Changing a nanobody against a Nocardioides anti-sigma factor antagonist

The target was an anti-sigma factor antagonist from Nocardioides.

Target sequence: MSVDAEQGSASEPQFAVTVDDRGDVAVVQMSGELDVYTAPALRETLTEQISGSANRVVVDLTGLSFMDSTGLGVLLGTRKAAVAVSKSLAVVSVEGPVMRLISITGLEHVLQVFATVDEAVKPD

Starting nanobody, numbered sequentially along the chain: QVQLVESGGGLVQAGGSLRLSCAASGFTFSRRAMAWYRQAPGKEREWVAAIDSDGSDTKYADSVKGRFTISRDNAKNTVYLQMNSLKPEDTAVYYCYVVLLDDYWGQGTQVTVSA

The predicted pose of the binder on its target:
């Protein structure tokens, strides 16, 4: 019954999600790796933001070091859910591994992708 | 498991009113937006109304604005659609929907508006 076996040596979490609530727009920012282990936390955050008062949810991917097909699935599901309640989703991504994944799958035409948060928060 | 059960449909004359209910279970109802959709025979399912998780923000399709009111009771895990001034073109099966990133639909409740 060891209570503190990793005390003083614990690793920092590799994935974090924060929400910048701007009223009509919610900006969801993240860091670390988005994969099968971290996707559930993101799904919960995004469903809460889609279900709240914001009419536009902006998902800022620029802090990710990695994203796989599980992460893409969360983004597509979030867009579908947003549309289902007459809201919108925008994605922020810059050149790099994450943007290349979006591009190779052709999803930049399905997901509204912007280079900056400032551009993504504007109404459609 | 997520369950959505619609009720309150029926046959009504044009100009009449109905109140639909959707009882929800299997998720944290008070943290989720809800919507109503409808599907007339031979047509695609169309969005009717939506309500955010605490009920403070509501949205309506243009065809029902001023006639329909969506509401919710988070203590009873239930979303409602009050339908007034009903028209024959409102005839459809009505479905409730929940934001969970997967599609969950009830069995629907039939509304028939006679001329």
């Amino acid at each position: 019954m060891s209570v503190d076996a990793e005390q003083g040596s614990a690793s920092e979490p590799q994935f974090a999600v924060t929400v910048d609530d701007r009223g009509d727009v919610a900006v969801v920012q993240m860091s670390g790796e988005l994969d099968v282990y971290t996707a559930p936390a993101l799904r919960e955050t995004l469903t809460e933001q889609i279900s709240g008062s914001a009419n536009r949810v902006v998902v800022d991917l620029t802090g990710l070091s990695f994203m796989d097909s599980t992460g893409l699935g969360v983004l597509l599901g979030t867009r579908k859910a947003a549309v289902a309640v007459s809201k919108s989703l925008a994605v922020v991504s810059v050149e790099g591994p994450v943007m290349r994944l979006i591009s190779i799958t052709g999803l930049e035409h399905v997901l509204q992708v912007f280079a900056t948060v400032d551009e993504a928060v504007k109404p459609d | 498991q997520v369950q959505l059960v619609e009720s309150g449909g029926g046959l009504v004359q044009a100009g009449g009113s109905l109140r639909l209910s959707c009882a929800a279970s299997g998720f944290t109802f008070s943290r989720r937006a809800m919507a109503w959709y409808r599907q007339a025979p031979g047509k695609e399912r169309e969005w009717v109304a939506a309500i955010d998780s605490d009920g403070s923000d509501t949205k309506y399709a243009d065809s029902v604005k001023g006639r329909f009111t969506i509401s919710r009771d988070n203590a009873k895990n239930t979303v409602y659609l009050q339908m007034n001034s009903l028209k024959p073109e409102d005839t459809a099966v009505y479905y409730c929907y929940v934001v969970l990133l997967d599609d969950y639909w009830g069995q629907g409740t039939q509304v028939t508006v006679s001329a």

All structures and outcomes here came from computation, and none was measured in an experiment.

The first trial took the starting nanobody as the reference, meaning the best design so far, and put lysine in place of its Arg31 and valine in place of its Ala35. Both lay in the CDR1 loop, where Arg31 formed salt bridges with target Glu44 and Glu48, and Ala35 grazed target Ala84 and Val85. What the pair did, basically, was sharply reduce predicted binding. No reliable bound structure emerged to show why.

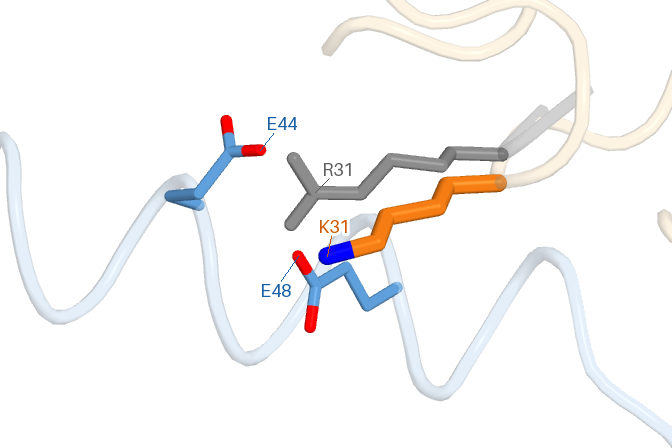
Lysine (orange) in place of binder Arg31 (gray), with target Glu44 and Glu48 (blue). Dashes in these pictures mark polar contacts in a single prediction; a bond that most other predictions lack is treated as absent in the text.

The second trial put isoleucine in place of both Leu101 and Asp102 in the binder's CDR3. Leu101 lay against target Arg43, Thr47, Gly77 and Thr78, while Asp102 paired with that arginine. Predicted binding went far down. The complex could not be modelled with confidence; losing the charge pair or moving a side-chain branch nearer the backbone could each have contributed.

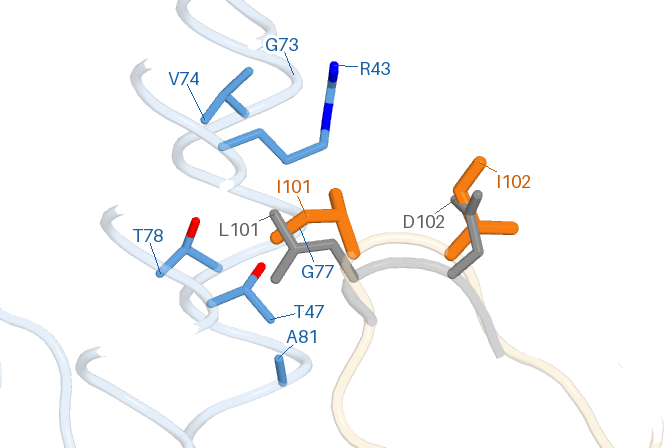
Isoleucines in place of binder Leu101 and Asp102, with target Arg43, Thr47, Gly77 and Thr78.

The third trial put lysine in place of binder Arg31, the partner of target Glu44 and Glu48, and glycine in place of Asp57, a CDR2 residue that brushed target Ser53 and Asn55. What this did to modelled binding was strengthen it, and the variant became the reference. Lys31 only skimmed target Ser51, and Gly57 had no lasting contact. However, binder Asp52 gained a salt bridge with target Lys87, and binder Lys59 a hydrogen bond to the backbone of target Ser86. Glycine's flexibility may have let CDR2 settle, though neither change was tested alone.

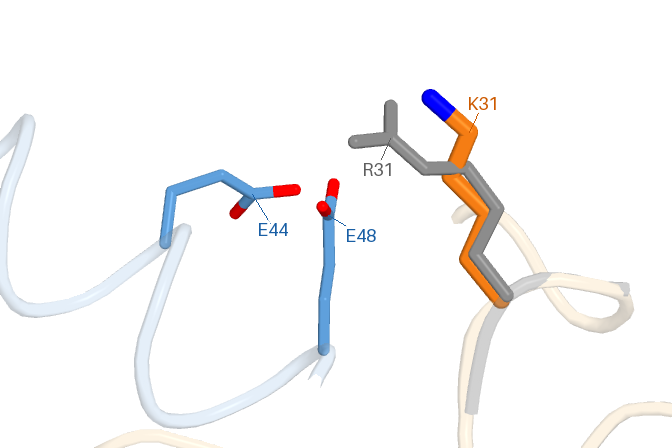
Lysine in place of binder Arg31, with target Glu44 and Glu48.

The fourth trial put tyrosine in place of binder Arg32 and tryptophan in place of binder Asp52. Arg32 paired with target Glu44 and leaned on Thr47; Asp52 paired with target Lys87 and leaned on Gly52. Checked in silico, the variant looked like a downgrade. The rings rested on target Thr47 and Lys87 respectively, but both salt bridges vanished. Binder Lys31 picked up target Glu44, and a hydrogen bond to the backbone of target Ala84 passed from binder Tyr37 to Trp47, both framework residues. Aromatic bulk seemed a poor match for this charged surface.

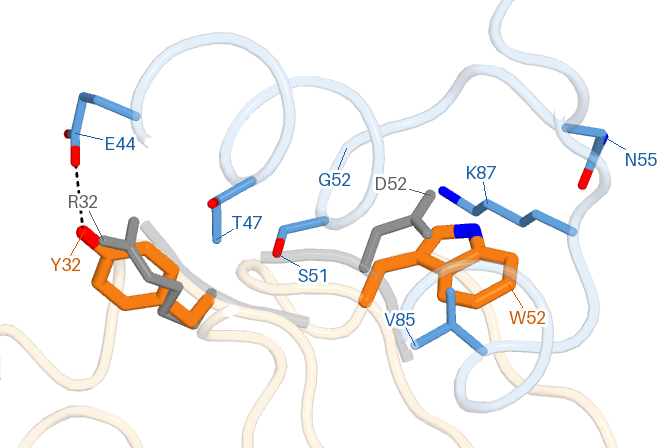
Tyrosine in place of binder Arg32 and tryptophan in place of binder Asp52, with target Glu44, Thr47, Gly52 and Lys87.

The fifth trial put asparagine in place of binder Asp52, which met target Gly52 and Lys87, and glycine in place of CDR3's Leu100, which had no consistent partner. The effect on predicted binding was an improvement, and both changes were carried forward. Asn52 stayed against target Gly52 without the salt bridge, and the Gly100 backbone hydrogen-bonded to target Arg43. Binder Val99 shifted from target Ile50 to Ala81, while binder Tyr37 let go of target Ala84 and binder Trp47 bonded to that alanine's backbone. A more pliable CDR3 may have helped, but the two contributions could not be separated.

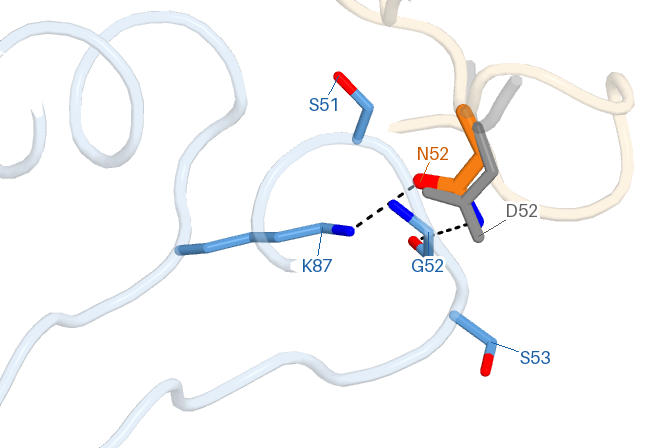
Asparagine in place of binder Asp52, with target Ser51, Gly52, Ser53 and Lys87.

The sixth trial restored arginine in place of binder Lys31, by then paired with target Glu48, and leucine in place of binder Gly100, bonded to target Arg43. The variant's modelled hold was neither clearly firmer nor looser, so the reference stood. Arg31 reached both target Glu44 and Glu48, whereas Leu100 lost the backbone bond and merely grazed target Thr47. Binder Tyr37 retook the bond to target Ala84, binder Val99 returned to target Ile50, and binder Leu101 met target Arg43. Gains and losses plausibly cancelled.

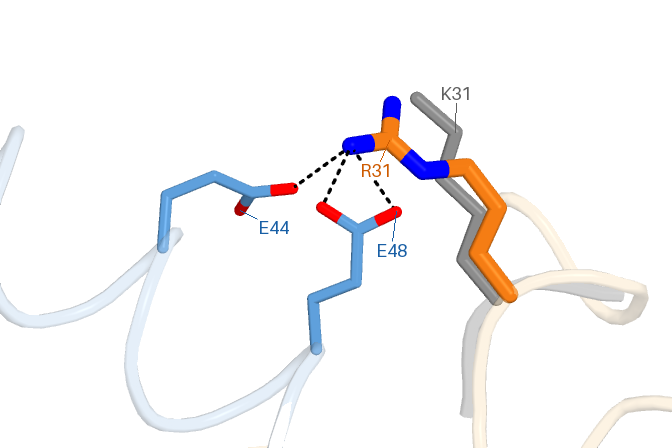
Arginine in place of binder Lys31, with target Glu44 and Glu48.

The seventh trial put valine in place of binder Ala35, which scarcely reached target Ala84. What valine did, basically, was boost predicted binding, and it joined the reference. Val35 sat against Ala84, while binder Tyr97 lost its contact there. The slightly larger hydrophobic side chain probably filled a gap beside the target helix. Lys31 and Val35 together had fared badly in the first trial, so their effect apparently depended on the intervening changes.

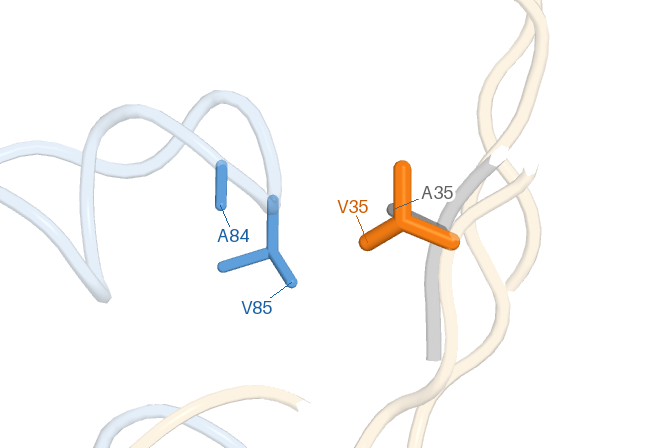
Valine in place of binder Ala35, with target Ala84 and Val85.

The eighth trial put histidine in place of binder Arg32, which engaged target Glu44 and Thr47, and threonine in place of binder Asn52, which touched target Gly52. Computed binding stayed roughly put, and neither change was kept. The new residues preserved the packing on Thr47 and Gly52. Binder Lys31 took over the Glu44 salt bridge and binder Val99 gained contact with target Val85, which may have made up for the missing arginine.

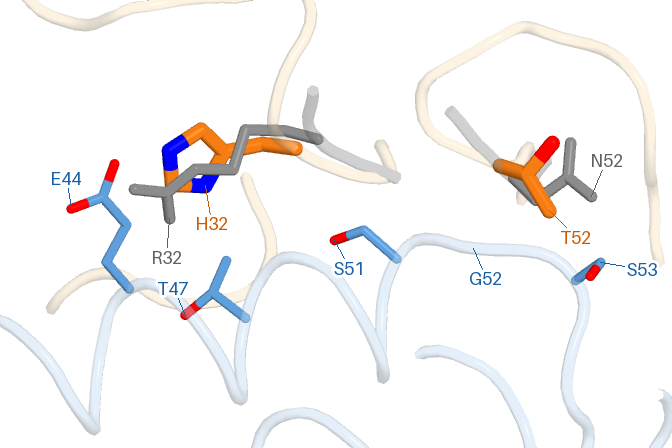
Histidine in place of binder Arg32 and threonine in place of binder Asn52, with target Glu44, Thr47 and Gly52.

The ninth trial put tyrosine in place of binder Ala33 and histidine in place of binder Gly100. Ala33 nestled against target Ser51 and hydrogen-bonded to it through its own backbone; Gly100, in this reference, only brushed target Arg43 and Thr47. What the pair did to expected binding was weaken it greatly. The binder's placement was too uncertain to read contacts, though crowding by the larger side chains was a reasonable guess.

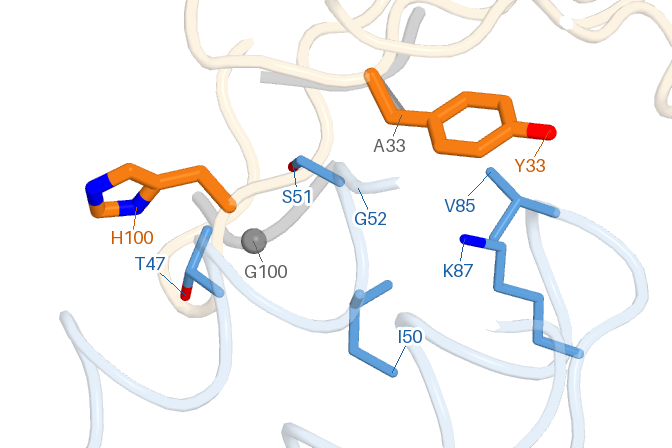
Tyrosine in place of binder Ala33 and histidine in place of binder Gly100, with target Thr47, Ile50, Ser51 and Val85.

The tenth trial put serine in place of binder Ala33, at the same contact with target Ser51. In silico, this looked like a major downgrade. Ser33 kept alanine's contacts and added a hydrogen bond to the Ser51 backbone, while binder Val35 came away from target Ala84. The contacts hardly explained so large a drop; perhaps burying a hydroxyl cost more than its bond repaid.

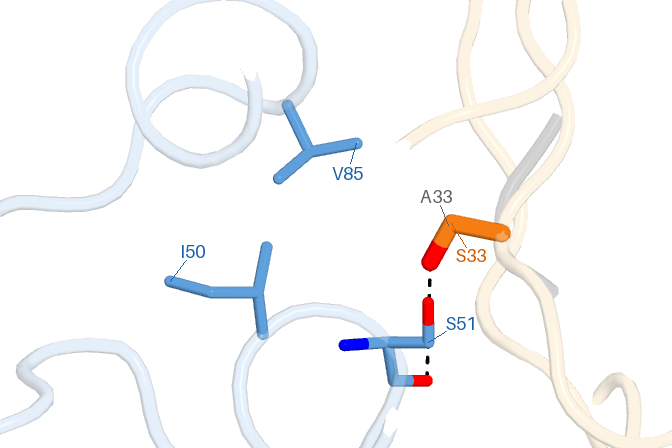
Serine in place of binder Ala33, with target Ile50, Ser51 and Val85.

The eleventh trial put glutamine in place of both Ser53 and Lys59 in CDR2. Binder Ser53 held target Ser51 through packing and hydrogen bonds, including one between backbones. Lys59 bonded to target Asn55 and the backbone of Ser86, against which it also lay. The effect on computed binding was a large reduction. No trustworthy arrangement was found, and disturbing either set of bonds could have been responsible.

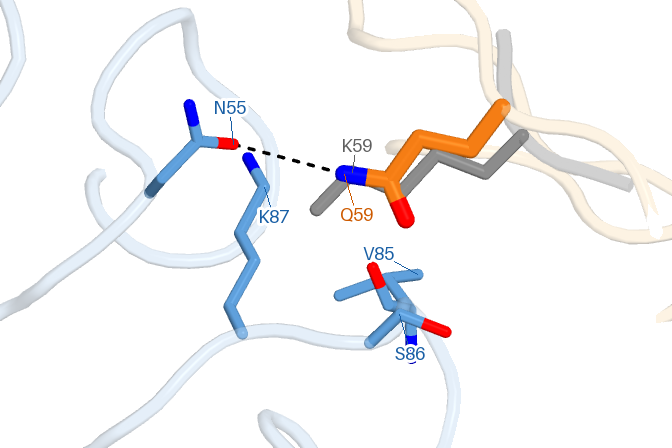
Glutamine in place of binder Lys59, with target Asn55, Val85, Ser86 and Lys87.

The twelfth trial put histidine in place of binder Asn52, which rested on target Gly52. Judged against the reference, the variant's predicted hold was looser. Yet His52 bonded to the Gly52 backbone and touched target Ser53 and Lys87 as well, so lost contacts were no explanation. Since the tryptophan variant had also slipped, this position may have preferred compact side chains to rings.

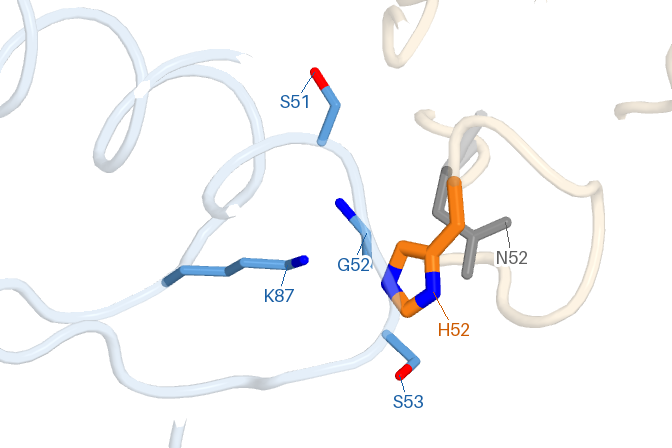
Histidine in place of binder Asn52, with target Gly52, Ser53 and Lys87.

The thirteenth trial put phenylalanine in place of Ala50 in CDR2 and methionine in place of Val99 in CDR3. The old residues lay against target Val85 and Ala81 respectively. What these changes did, basically, was cut predicted binding severely. The model gave no dependable complex, possibly because the added bulk kept the binder off the target helix.

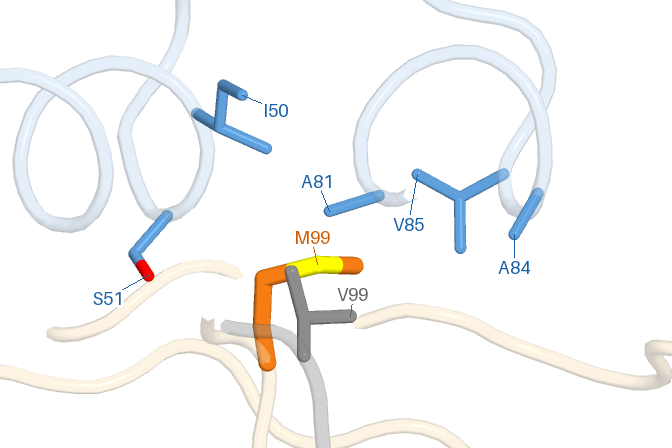
Methionine in place of binder Val99, with target Ile50, Ala81, Ala84 and Val85.

The fourteenth trial put tyrosine in place of binder Ala50, the neighbour of target Val85. Modelled binding went down steeply. Tyr50 still touched Val85 and added a hydrogen bond to target Lys87, but binder Val35 and Val99 lost their packing on target Ala84 and Ala81. The ring likely wedged the surfaces apart.

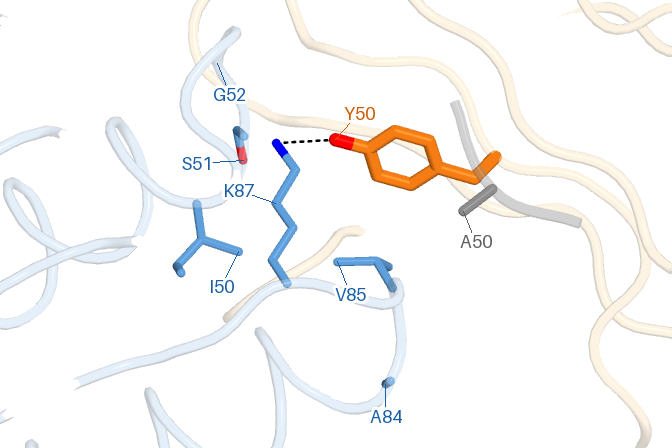
Tyrosine in place of binder Ala50, with target Ala84, Val85 and Lys87.

The fifteenth trial put serine in place of binder Ala33 and arginine in place of binder Ser53, both of which gripped target Ser51. What this did to computed binding was weaken it markedly. Both positions kept their packing and the bonds from their own backbones, but the side-chain bond at position 53 moved from the backbone of target Ser51 to that of Glu48. Ser33 alone had already been very costly, leaving arginine's share unclear.

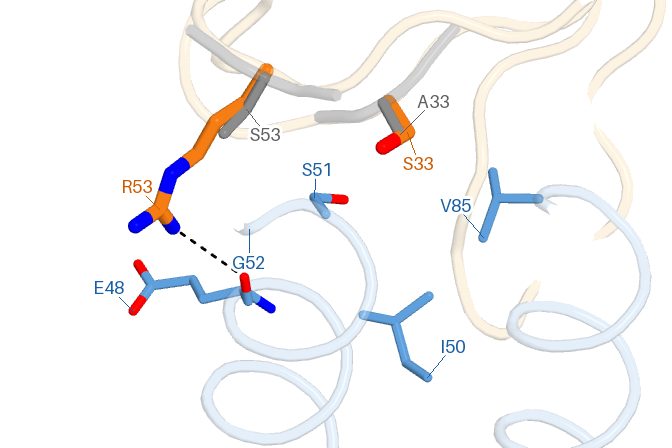
Serine in place of binder Ala33 and arginine in place of binder Ser53, with target Glu48, Ser51 and Gly52.

The sixteenth trial put isoleucine in place of binder Ala50, again opposite target Val85. Checked computationally, it looked like a downgrade. The isoleucine kept that contact and binder Val99 joined it, but target Ala84 lost its packing with binder Val35 and its bond with binder Trp47. As with tyrosine, extra volume appeared to disturb the neighbouring fit.

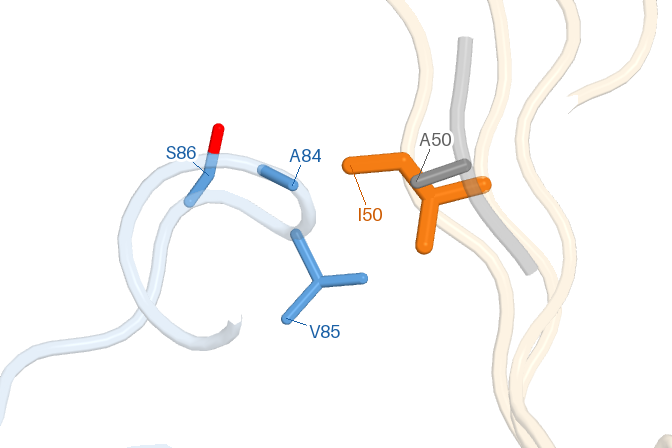
Isoleucine in place of binder Ala50, with target Ala84, Val85 and Ser86.

The seventeenth trial put glutamate in place of binder Asp102, the salt-bridge partner of target Arg43. The effect on predicted binding was about neutral, and aspartate stayed. Glu102 made no persistent contact, suggesting that this bridge contributed little, as is common for charge pairs exposed to water.

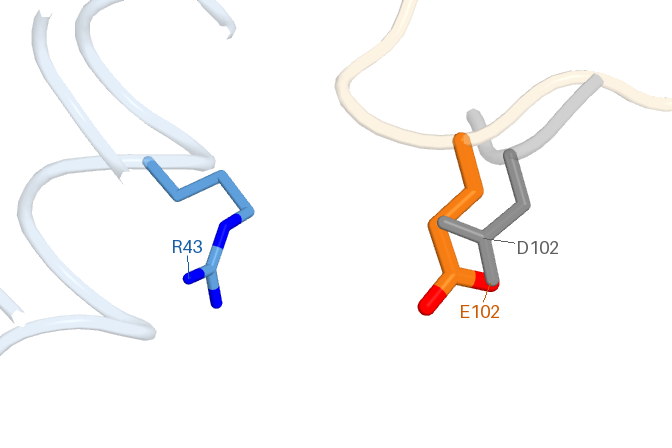
Glutamate in place of binder Asp102, with target Arg43.

The eighteenth trial put arginine in place of binder Lys31, paired with target Glu48, and leucine in place of binder Lys59, bonded to target Asn55 and Ser86. Judged against the reference, the expected hold was far looser. No convincing bound structure resulted. Arg31 had been tolerated earlier, so suspicion fell on leucine, whose side chain cannot form hydrogen bonds.

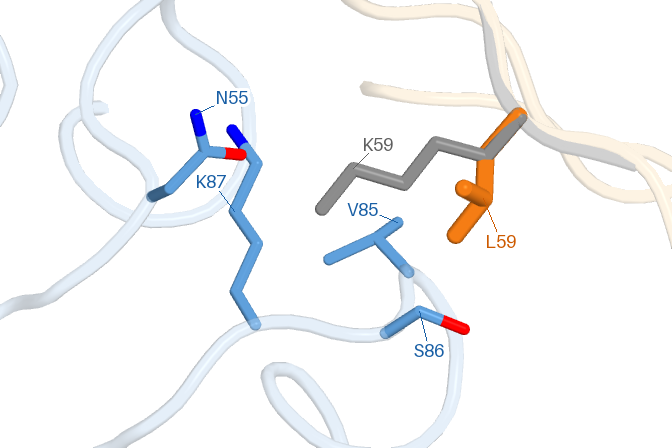
Leucine in place of binder Lys59, overlaid on the earlier design's pose, with target Asn55 and Ser86.

The best design overall came from the seventh trial and was predicted to bind far better than the start. It carried Lys31, Val35, Asn52, Gly57 and Gly100.

Final sequence: QVQLVESGGGLVQAGGSLRLSCAASGFTFSKRAMVWYRQAPGKEREWVAAINSDGSGTKYADSVKGRFTISRDNAKNTVYLQMNSLKPEDTAVYYCYVVGLDDYWGQGTQVTVSA

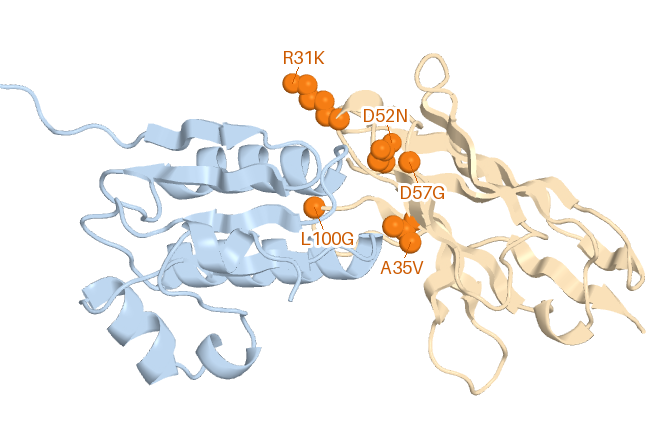
The whole final complex, with the target pale blue, the binder pale orange and the side chains that differ from the start as orange spheres.

The predictions favored a close fit made with small binder side chains: Ala33 and Ser53 against target Ser51, a compact polar residue at position 52 against target Gly52, and hydrophobic Val35, Ala50 and Val99 against target Ala84, Val85 and Ala81. Around these, they favored positive charge at binder position 31 or 32 facing target Glu44 and Glu48, and binder Lys59 bonding to target Asn55 and Ser86. Glycines at binder positions 57 and 100 accompanied gains, while the salt bridge to target Arg43 seemed dispensable. They disfavored bulk at binder position 50, rings at 52 and even serine at 33, and an added hydrogen bond rescued none of those changes.